# Side-chain swaps in a minibinder for a DUF4258 protein

The target is a DUF4258 domain-containing protein from Planctomycetales.

Target sequence: MQVIWNYEPGENVAHIEEHGLTVEDVEFVLENYESEGISHSSHRPCVFGYTPDQVYIIVVYDPIDENTVYPITAYEVAEP

Starting binder: NPLSEDEREERRQRAVIQFIRQQVEELVERAARGELSSESIIRFVAFVLRIILRFRERNPDKEYVREFIRRALGLLIDLLRRLAAQ

Predicted complex (target, then binder):
């Protein structure tokens, strides 16, 4: 899976960093998620999983193609 | 002042162009080391063409999509020219 990051201020890297996450955290969860869903607020696909530091997060993304994603945001959520 | 959906999409497409550019540089470097397969080149070209088609289908009459297509095709031509020059 390829993950596309935009490092410019105000773009997707900045958004996940504002939530205390790193690019590595999001990439790990995208490869090792516990469950999938659809965000009802944005109607985008999302995944749920643990970071390497055992933080349970949601990752909301746009599919670019079958093996490439553009993460929109990610943040900690309550465990199921 | 939240961005419009067109502004968000345009920013995503610019990020995709930067990603494609980075991949071109990596492929050229691998080729210079004798570490690039024909399959890797074919997969990359197919990836770029697929993205062009998807962005055009999603937002067919937008100036930023025409700009994306022009830049993405330009990067493919640059890659192929640089690989042929080896």
């Amino acid at each position: 899976m390829q993950v596309i990051w935009n490092y410019e201020p105000g773009e997707n890297v900045a958004h996940i960093e504002e939530h205390g996450l790193t690019v590595e955290d999001v990439e790990f969860v995208l490869e090792n998620y516990e469950s999938e869903g659809i965000s009802h607020s944005s109607h985008r696909p999302c995944v749920f999983g643990y970071t390497p530091d055992q933080v349970y997060i949601i990752v909301v993304y746009d599919p670019i193609d079958e093996n490439t994603v553009y993460p929109i945001t990610a943040y900690e959520v309550a465990e199921p | 002042n939240p961005l419009s959906e067109d502004e968000r999409e345009e920013r995503r497409q610019r990020a995709v162009i930067q990603f494609i550019r980075q991949q071109v540089e990596e492929l050229v470097e691998r080729a210079a080391r004798g570490e690039l397969s024909s399959e890797s080149i074919i997969r990359f070209v197919a990836f770029v063409l697929r993205i062009i088609l998807r962005f055009r289908e999603r937002n067919p009459d937008k100036e930023y999509v025409r700009e994306f297509i022009r830049r993405a095709l330009g990067l493919l031509i640059d890659l192929l020219r640089r690989l042929a020059a080896q």

All structures and effects below come from computational prediction, and none has been measured.

## The binder's two helices

The first variant, Phe55Tyr in the binder's second helix, is predicted to be tolerated. The swap adds a hydroxyl to an aromatic ring. Neither the starting design nor the variant settles into a reliable position on the target, so there are no trustworthy contacts to compare. The starting design remains the incumbent, the best so far and the base for the next swap.

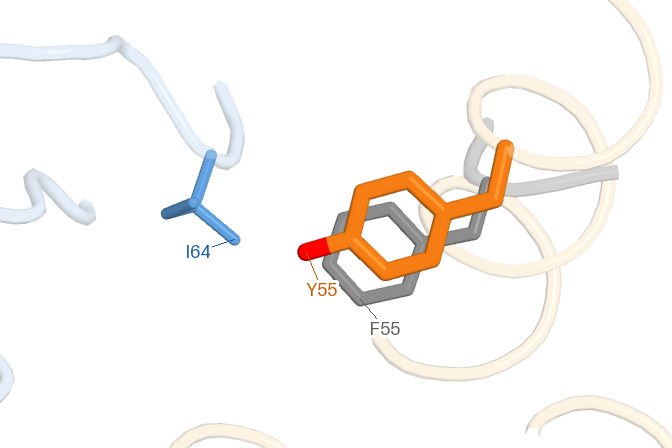
Phe55Tyr near the target's Ile64, with the old side chain in gray, the new one in orange and target residues in blue. Here and below, any dashes link polar atoms that lie close in one sampled model; a bond that most other predictions lack is treated as absent in the text.

Phe19Trp, in the first helix, is predicted to be damaging. Tryptophan brings a larger ring system that needs more room, but with the binder's placement still uncertain, the loss cannot be traced to a particular clash. Phe19 stays.

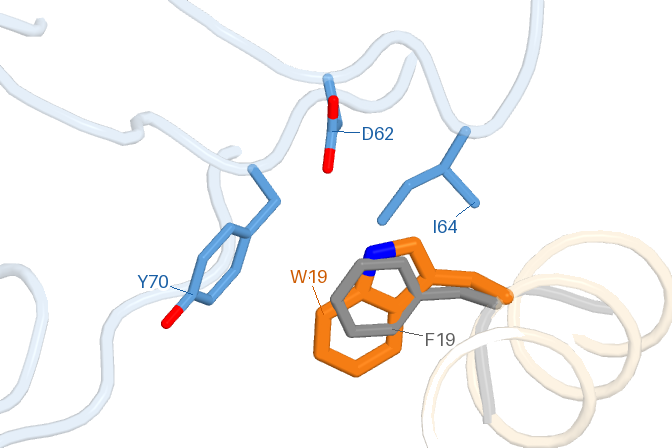
Phe19Trp with the target's Asp62, Ile64 and Tyr70, the old binder overlaid on the new pose.

Changing both helices with Val16Ile + Ile51Phe is also predicted to be damaging. Each swap enlarges a hydrophobic side chain, yet the added bulk yields no well-defined complex. Either could be responsible, and both are dropped.

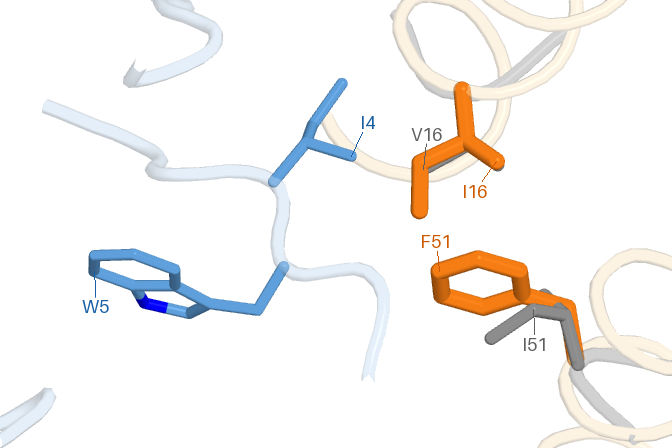
Val16Ile + Ile51Phe with the target's Ile4 and Trp5, the old binder overlaid on the new pose.

For Arg11Tyr + Arg50Leu, the prediction is again damaging. Each helix gives up a positive charge, for an aromatic ring in the first and a branched hydrocarbon in the second. That could be unhelpful against a target rich in acidic residues, though there is no dependable pose to support the idea.

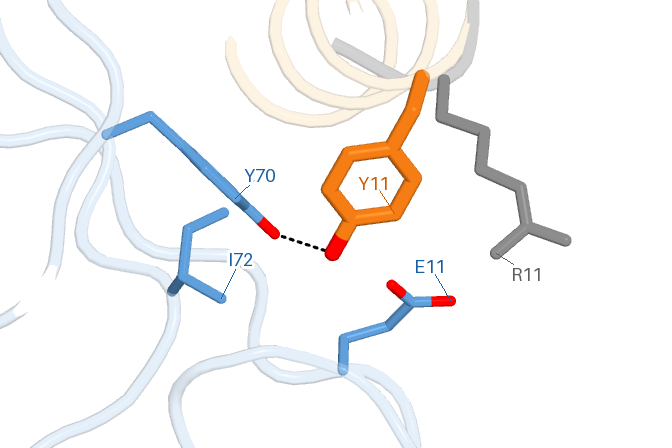
Arg11Tyr with the target's Glu11, Tyr70 and Ile72, the old binder overlaid on the new pose.

Phe19Met is predicted to be damaging. Methionine keeps the position hydrophobic but replaces a flat, rigid ring with a flexible chain. The docking remains unresolved, so all we learn is that phenylalanine fares better here than either replacement so far.

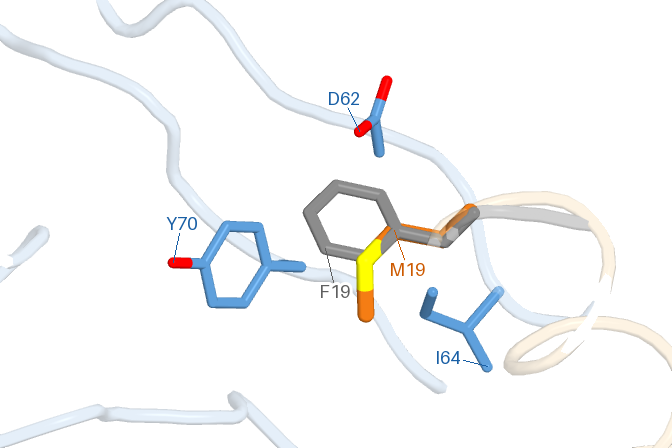
Phe19Met with the target's Asp62, Ile64 and Tyr70, the old binder overlaid on the new pose.

The milder pairing Arg11His + Arg50Lys is predicted to be damaging too. Lysine preserves the charge at binder position 50, while histidine at 11 is shorter than arginine and mostly neutral. No reliable contacts emerge to show which change matters.

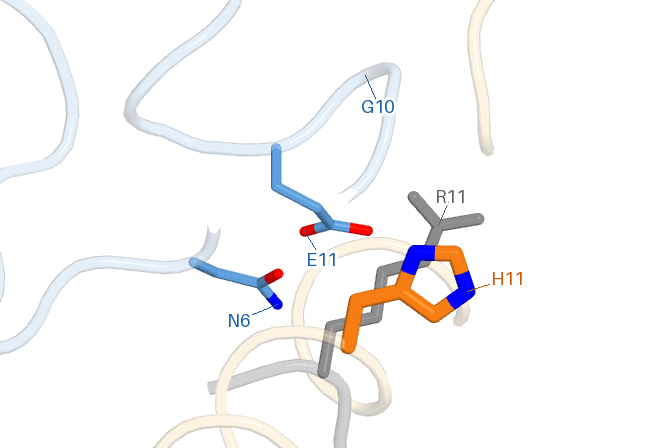
Arg11His beside the target's Asn6, Gly10 and Glu11.

Arg11Pro + Arg50Leu comes out as damaging in the prediction. Besides the loss of charge, proline lacks the backbone hydrogen that helps hold a helix together, so it may distort the first helix. This is only a general expectation, since the complex is still ill defined.

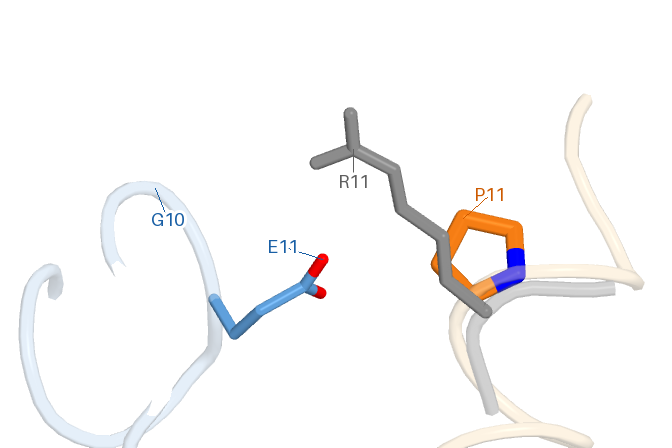
Arg11Pro beside the target's Gly10 and Glu11.

Ala15Glu is predicted to be damaging. It exchanges a tiny nonpolar side chain in the first helix for a longer, negatively charged one. Size or charge could be the problem, and the uncertain placement cannot distinguish them.

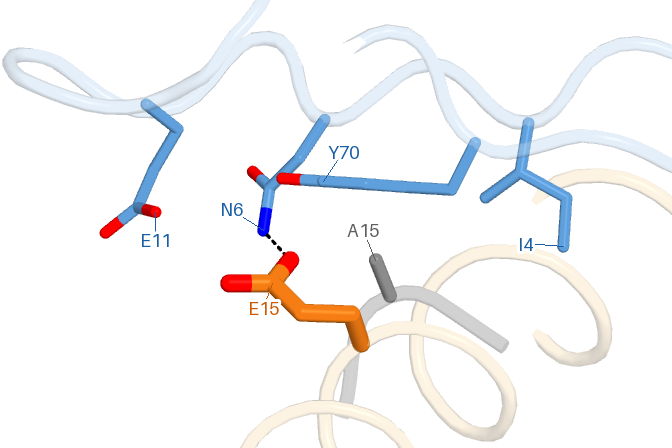
Ala15Glu with the target's Ile4, Asn6, Glu11 and Tyr70.

On its own, Arg11Tyr is predicted to be damaging. The earlier pairing therefore did not need Arg50Leu to lose ground. Tyrosine, histidine and proline at binder position 11 have all appeared in poorer variants, but only tyrosine has been isolated, and it too leaves the pose unsettled. The starting design is still the incumbent.

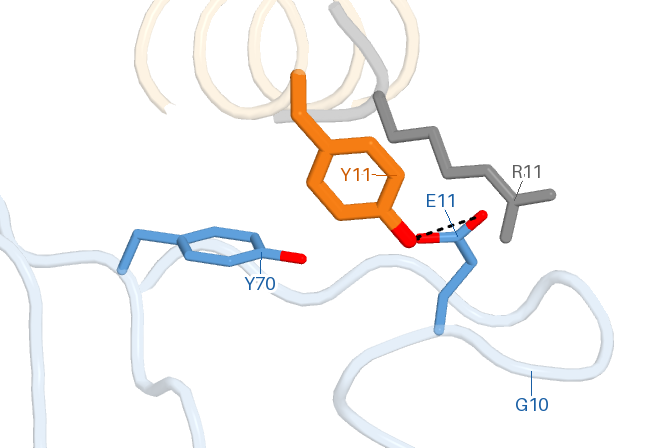
Arg11Tyr beside the target's Gly10, Glu11 and Tyr70.

## The strands around the target's Ile64 and Tyr70

Arg12Ile + Ile51Val is predicted to be strongly advantageous. Where the starting design had no credible placement, this variant takes up a defined one. The binder's new Ile12, in the first helix, rests against the target's Asp62 and Tyr70, while Val51, in the second, just grazes the target's Ile64.

A compact hydrophobic side chain plausibly fits against the tyrosine ring better than a long, charged arginine, and trimming isoleucine to valine may let the second helix sit closer. The swaps arrive together, so neither can claim the gain alone. Both carry forward in the new incumbent.

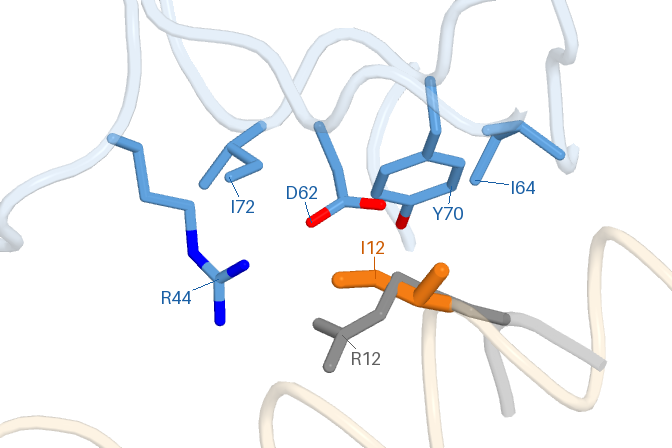
Arg12Ile among the target's Arg44, Asp62, Ile64, Tyr70 and Ile72.

Against this incumbent, Arg54Trp is predicted to be severely damaging. The binder's Arg54, in the second helix, lies against the target's Pro63 and forms a hydrogen bond to its backbone. With tryptophan, the whole binder loses its defined placement. Arginine's long reach and hydrogen-donating tip suit an exposed backbone carbonyl, and a bulky, rigid ring probably cannot make the same approach. Arg54 is retained.

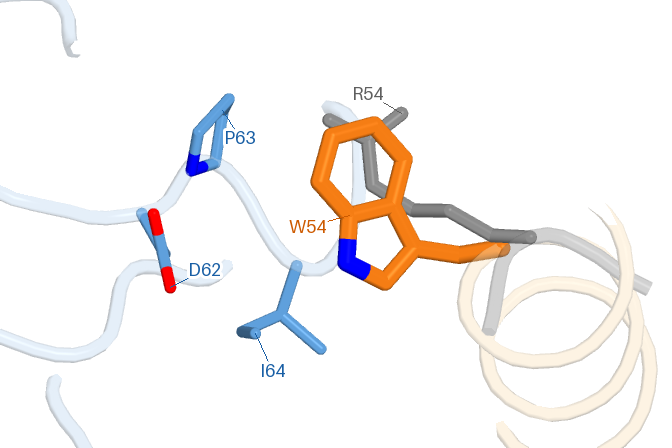
Arg54Trp beside the target's Asp62, Pro63 and Ile64.

Arg14Gln + Phe47Ile is likewise predicted to be severely damaging. In the incumbent, the binder's Arg14 forms a salt bridge with the target's Glu11, and the binder's Phe47 lies across the target's Ile64, Asp65 and Thr68. Glutamine has no charge to offer, and isoleucine has less surface than the ring it replaces. The pose becomes unreliable again, perhaps because both helices lose support at once, but the blame cannot be divided.

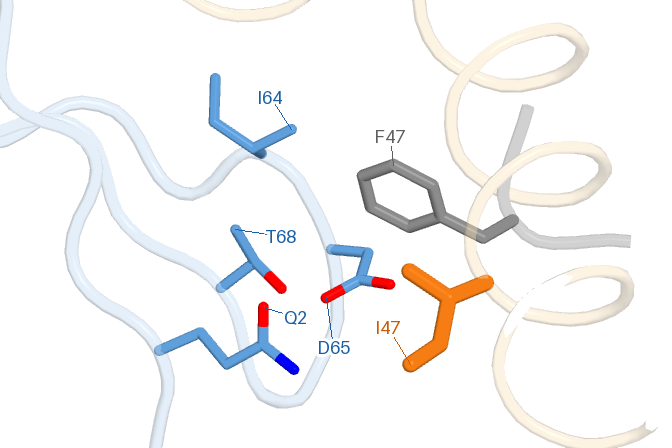
Phe47Ile with the target's Gln2, Ile64, Asp65 and Thr68.

## The target's N-terminal strand and loop

The single swap Arg14Ala is predicted to be damaging. The salt bridge from the binder's first helix to the target's Glu11 disappears, and alanine finds no lasting contact in its place. This suggests that a long, positive side chain is useful opposite the acidic loop. The loss is smaller than with Arg14Gln + Phe47Ile, although the different replacements prevent us from assigning the gap to Phe47Ile. Arg14 stays.

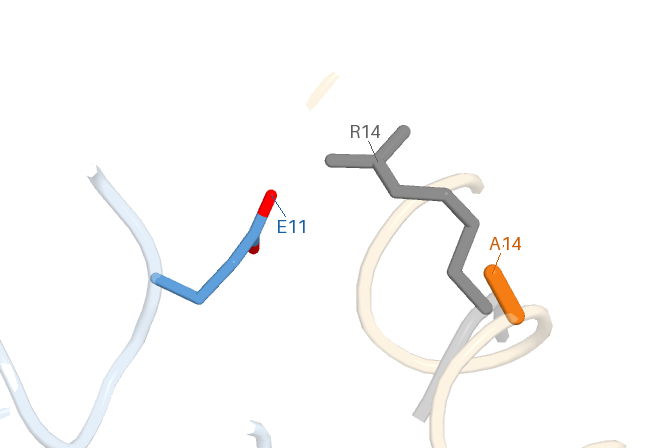
Arg14Ala opposite the target's Glu11.

Phe19Leu is predicted to be damaging. Like phenylalanine, the binder's leucine touches the target's Gln2 and Ile4, and the binder's Gln23 even gains a hydrogen bond to Gln2. Elsewhere, however, the binder's Val16 and Phe47 both lose contact with the target's Ile64.

The phenyl ring may help seat the binder so that these other residues can pack. A need for its particular size and shape would also fit the tryptophan and methionine results, though those came from a design with no settled pose. The incumbent keeps Phe19.

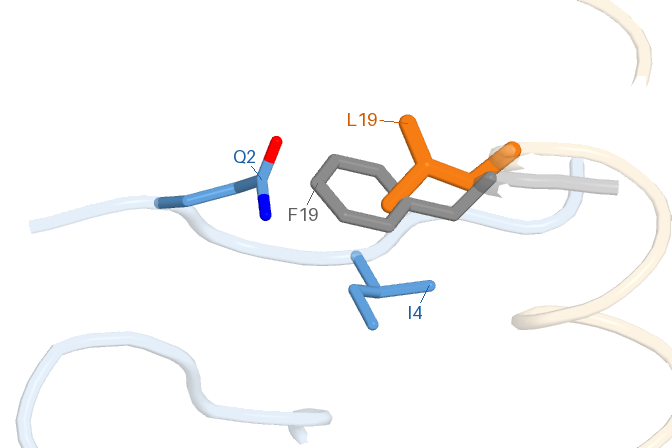
Phe19Leu against the target's Gln2 and Ile4.

## Charges around the target's Arg44 and Glu11

Glu9Gln is predicted to be advantageous. The binder's Glu9, in the first helix, forms a salt bridge with the target's Arg44 but also sits close to the target's negatively charged Asp62. Glutamine is similar in size, carries no charge and only brushes these two residues. Meanwhile, the binder's Arg58 gains a hydrogen bond to the backbone of the target's Pro63 and is no longer near the like charge of Arg44.

Relieving these repulsions and adding the hydrogen bond apparently outweigh the lost salt bridge, a reminder to judge a charge by all its neighbors. Gln9 joins the incumbent.

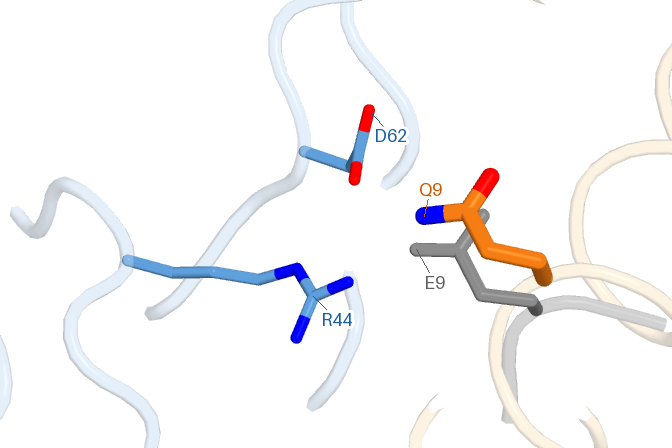
Glu9Gln beside the target's Arg44 and Asp62.

One position earlier, Arg8Leu is predicted to be advantageous. The binder's Arg8 leans on the target's Ile72 while bringing a positive charge close to the target's Arg44. Leucine keeps the contact with Ile72 and removes that charge, which likely explains the gain.

There are costs: the binder's Arg11 loses a salt bridge with the target's Glu11, and the binder's Arg54 stops packing against the target's Ile64. The variant comes out ahead regardless and becomes the incumbent.

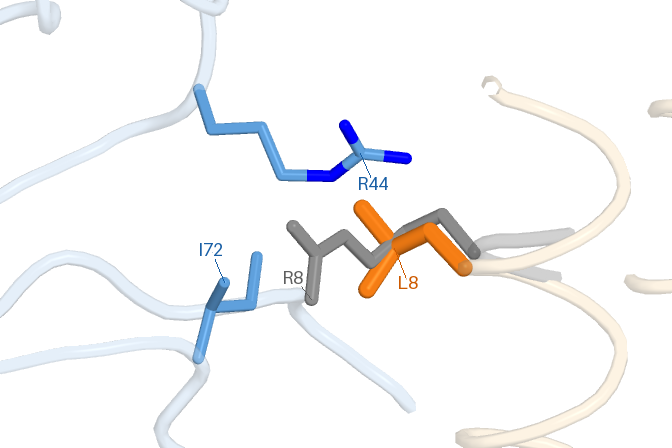
Arg8Leu beside the target's Arg44 and Ile72.

Arg14Lys is predicted to be tolerated. The binder's lysine keeps the salt bridge to the target's Glu11 and also pairs with the target's Glu8. The binder's Arg11 regains its bridge to Glu11, its Gln18 forms a hydrogen bond to Glu8, and its Arg54 again packs against the target's Ile64.

The extra contacts bring no clear gain, and the structure does not show why. Alongside the alanine and glutamine variants, the result suggests that positive charge matters more here than which residue supplies it. The incumbent keeps Arg14.

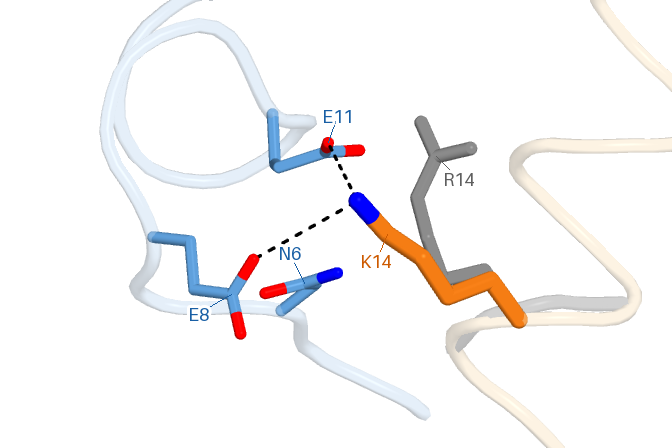
Arg14Lys with the target's Asn6, Glu8 and Glu11.

## The whole interface

The best design carries Arg8Leu + Glu9Gln + Arg12Ile + Ile51Val. It is predicted to be far better than the starting binder, and its modelled interface is well defined.

Final binder: NPLSEDELQERIQRAVIQFIRQQVEELVERAARGELSSESIIRFVAFVLRVILRFRERNPDKEYVREFIRRALGLLIDLLRRLAAQ

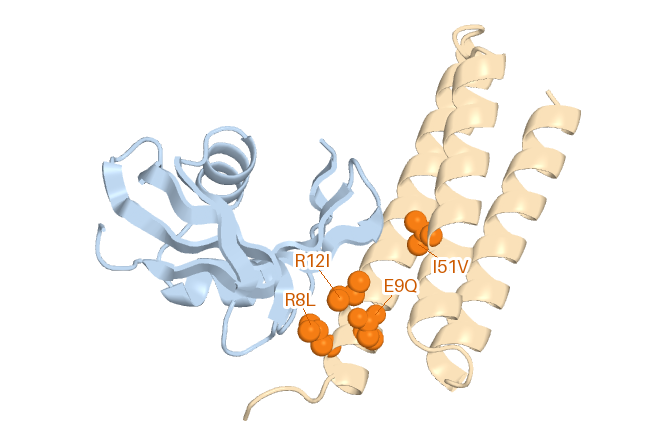
The final complex, with the target in pale blue, the binder in pale orange and the side chains that differ from the start as orange spheres.

The predictions favor closely fitted hydrophobic side chains over the target's strands. In the first helix, the binder's Leu8 meets the target's Ile72, Ile12 and the small Ala15 meet Tyr70, and Phe19 covers Gln2 and Ile4. The binder's Val16, Val51 and Phe55 gather around the target's Ile64, while its Phe47 rests on Asp65 and Thr68. At binder position 55, tyrosine was tolerated, though only before the pose was defined.

Around that core, they favor positive side chains facing acidic groups and exposed backbone. Binder position 14 suits arginine or lysine opposite the target's Glu11, and Arg54 supplies hydrogen bonds to the backbone of the target's Pro63 and Ile64. The binder's Arg11 reaches the backbone of the target's Gly10, Arg50 pairs with Asp65, and Arg58 engages Asp62 and the Pro63 backbone. These last three roles rest mainly on the modelled structure, as does the salt bridge from the binder's Glu5 to the target's Arg44.

Near the target's Arg44 and Asp62, the predictions prefer uncharged residues at binder positions 8 and 9, which avoid placing like charges together. They also argue against tryptophan at 54, removing the charge at 14, and replacing Phe19 with leucine. Less certainly, they disfavor tryptophan or methionine at 19, glutamate at 15 and tyrosine at 11.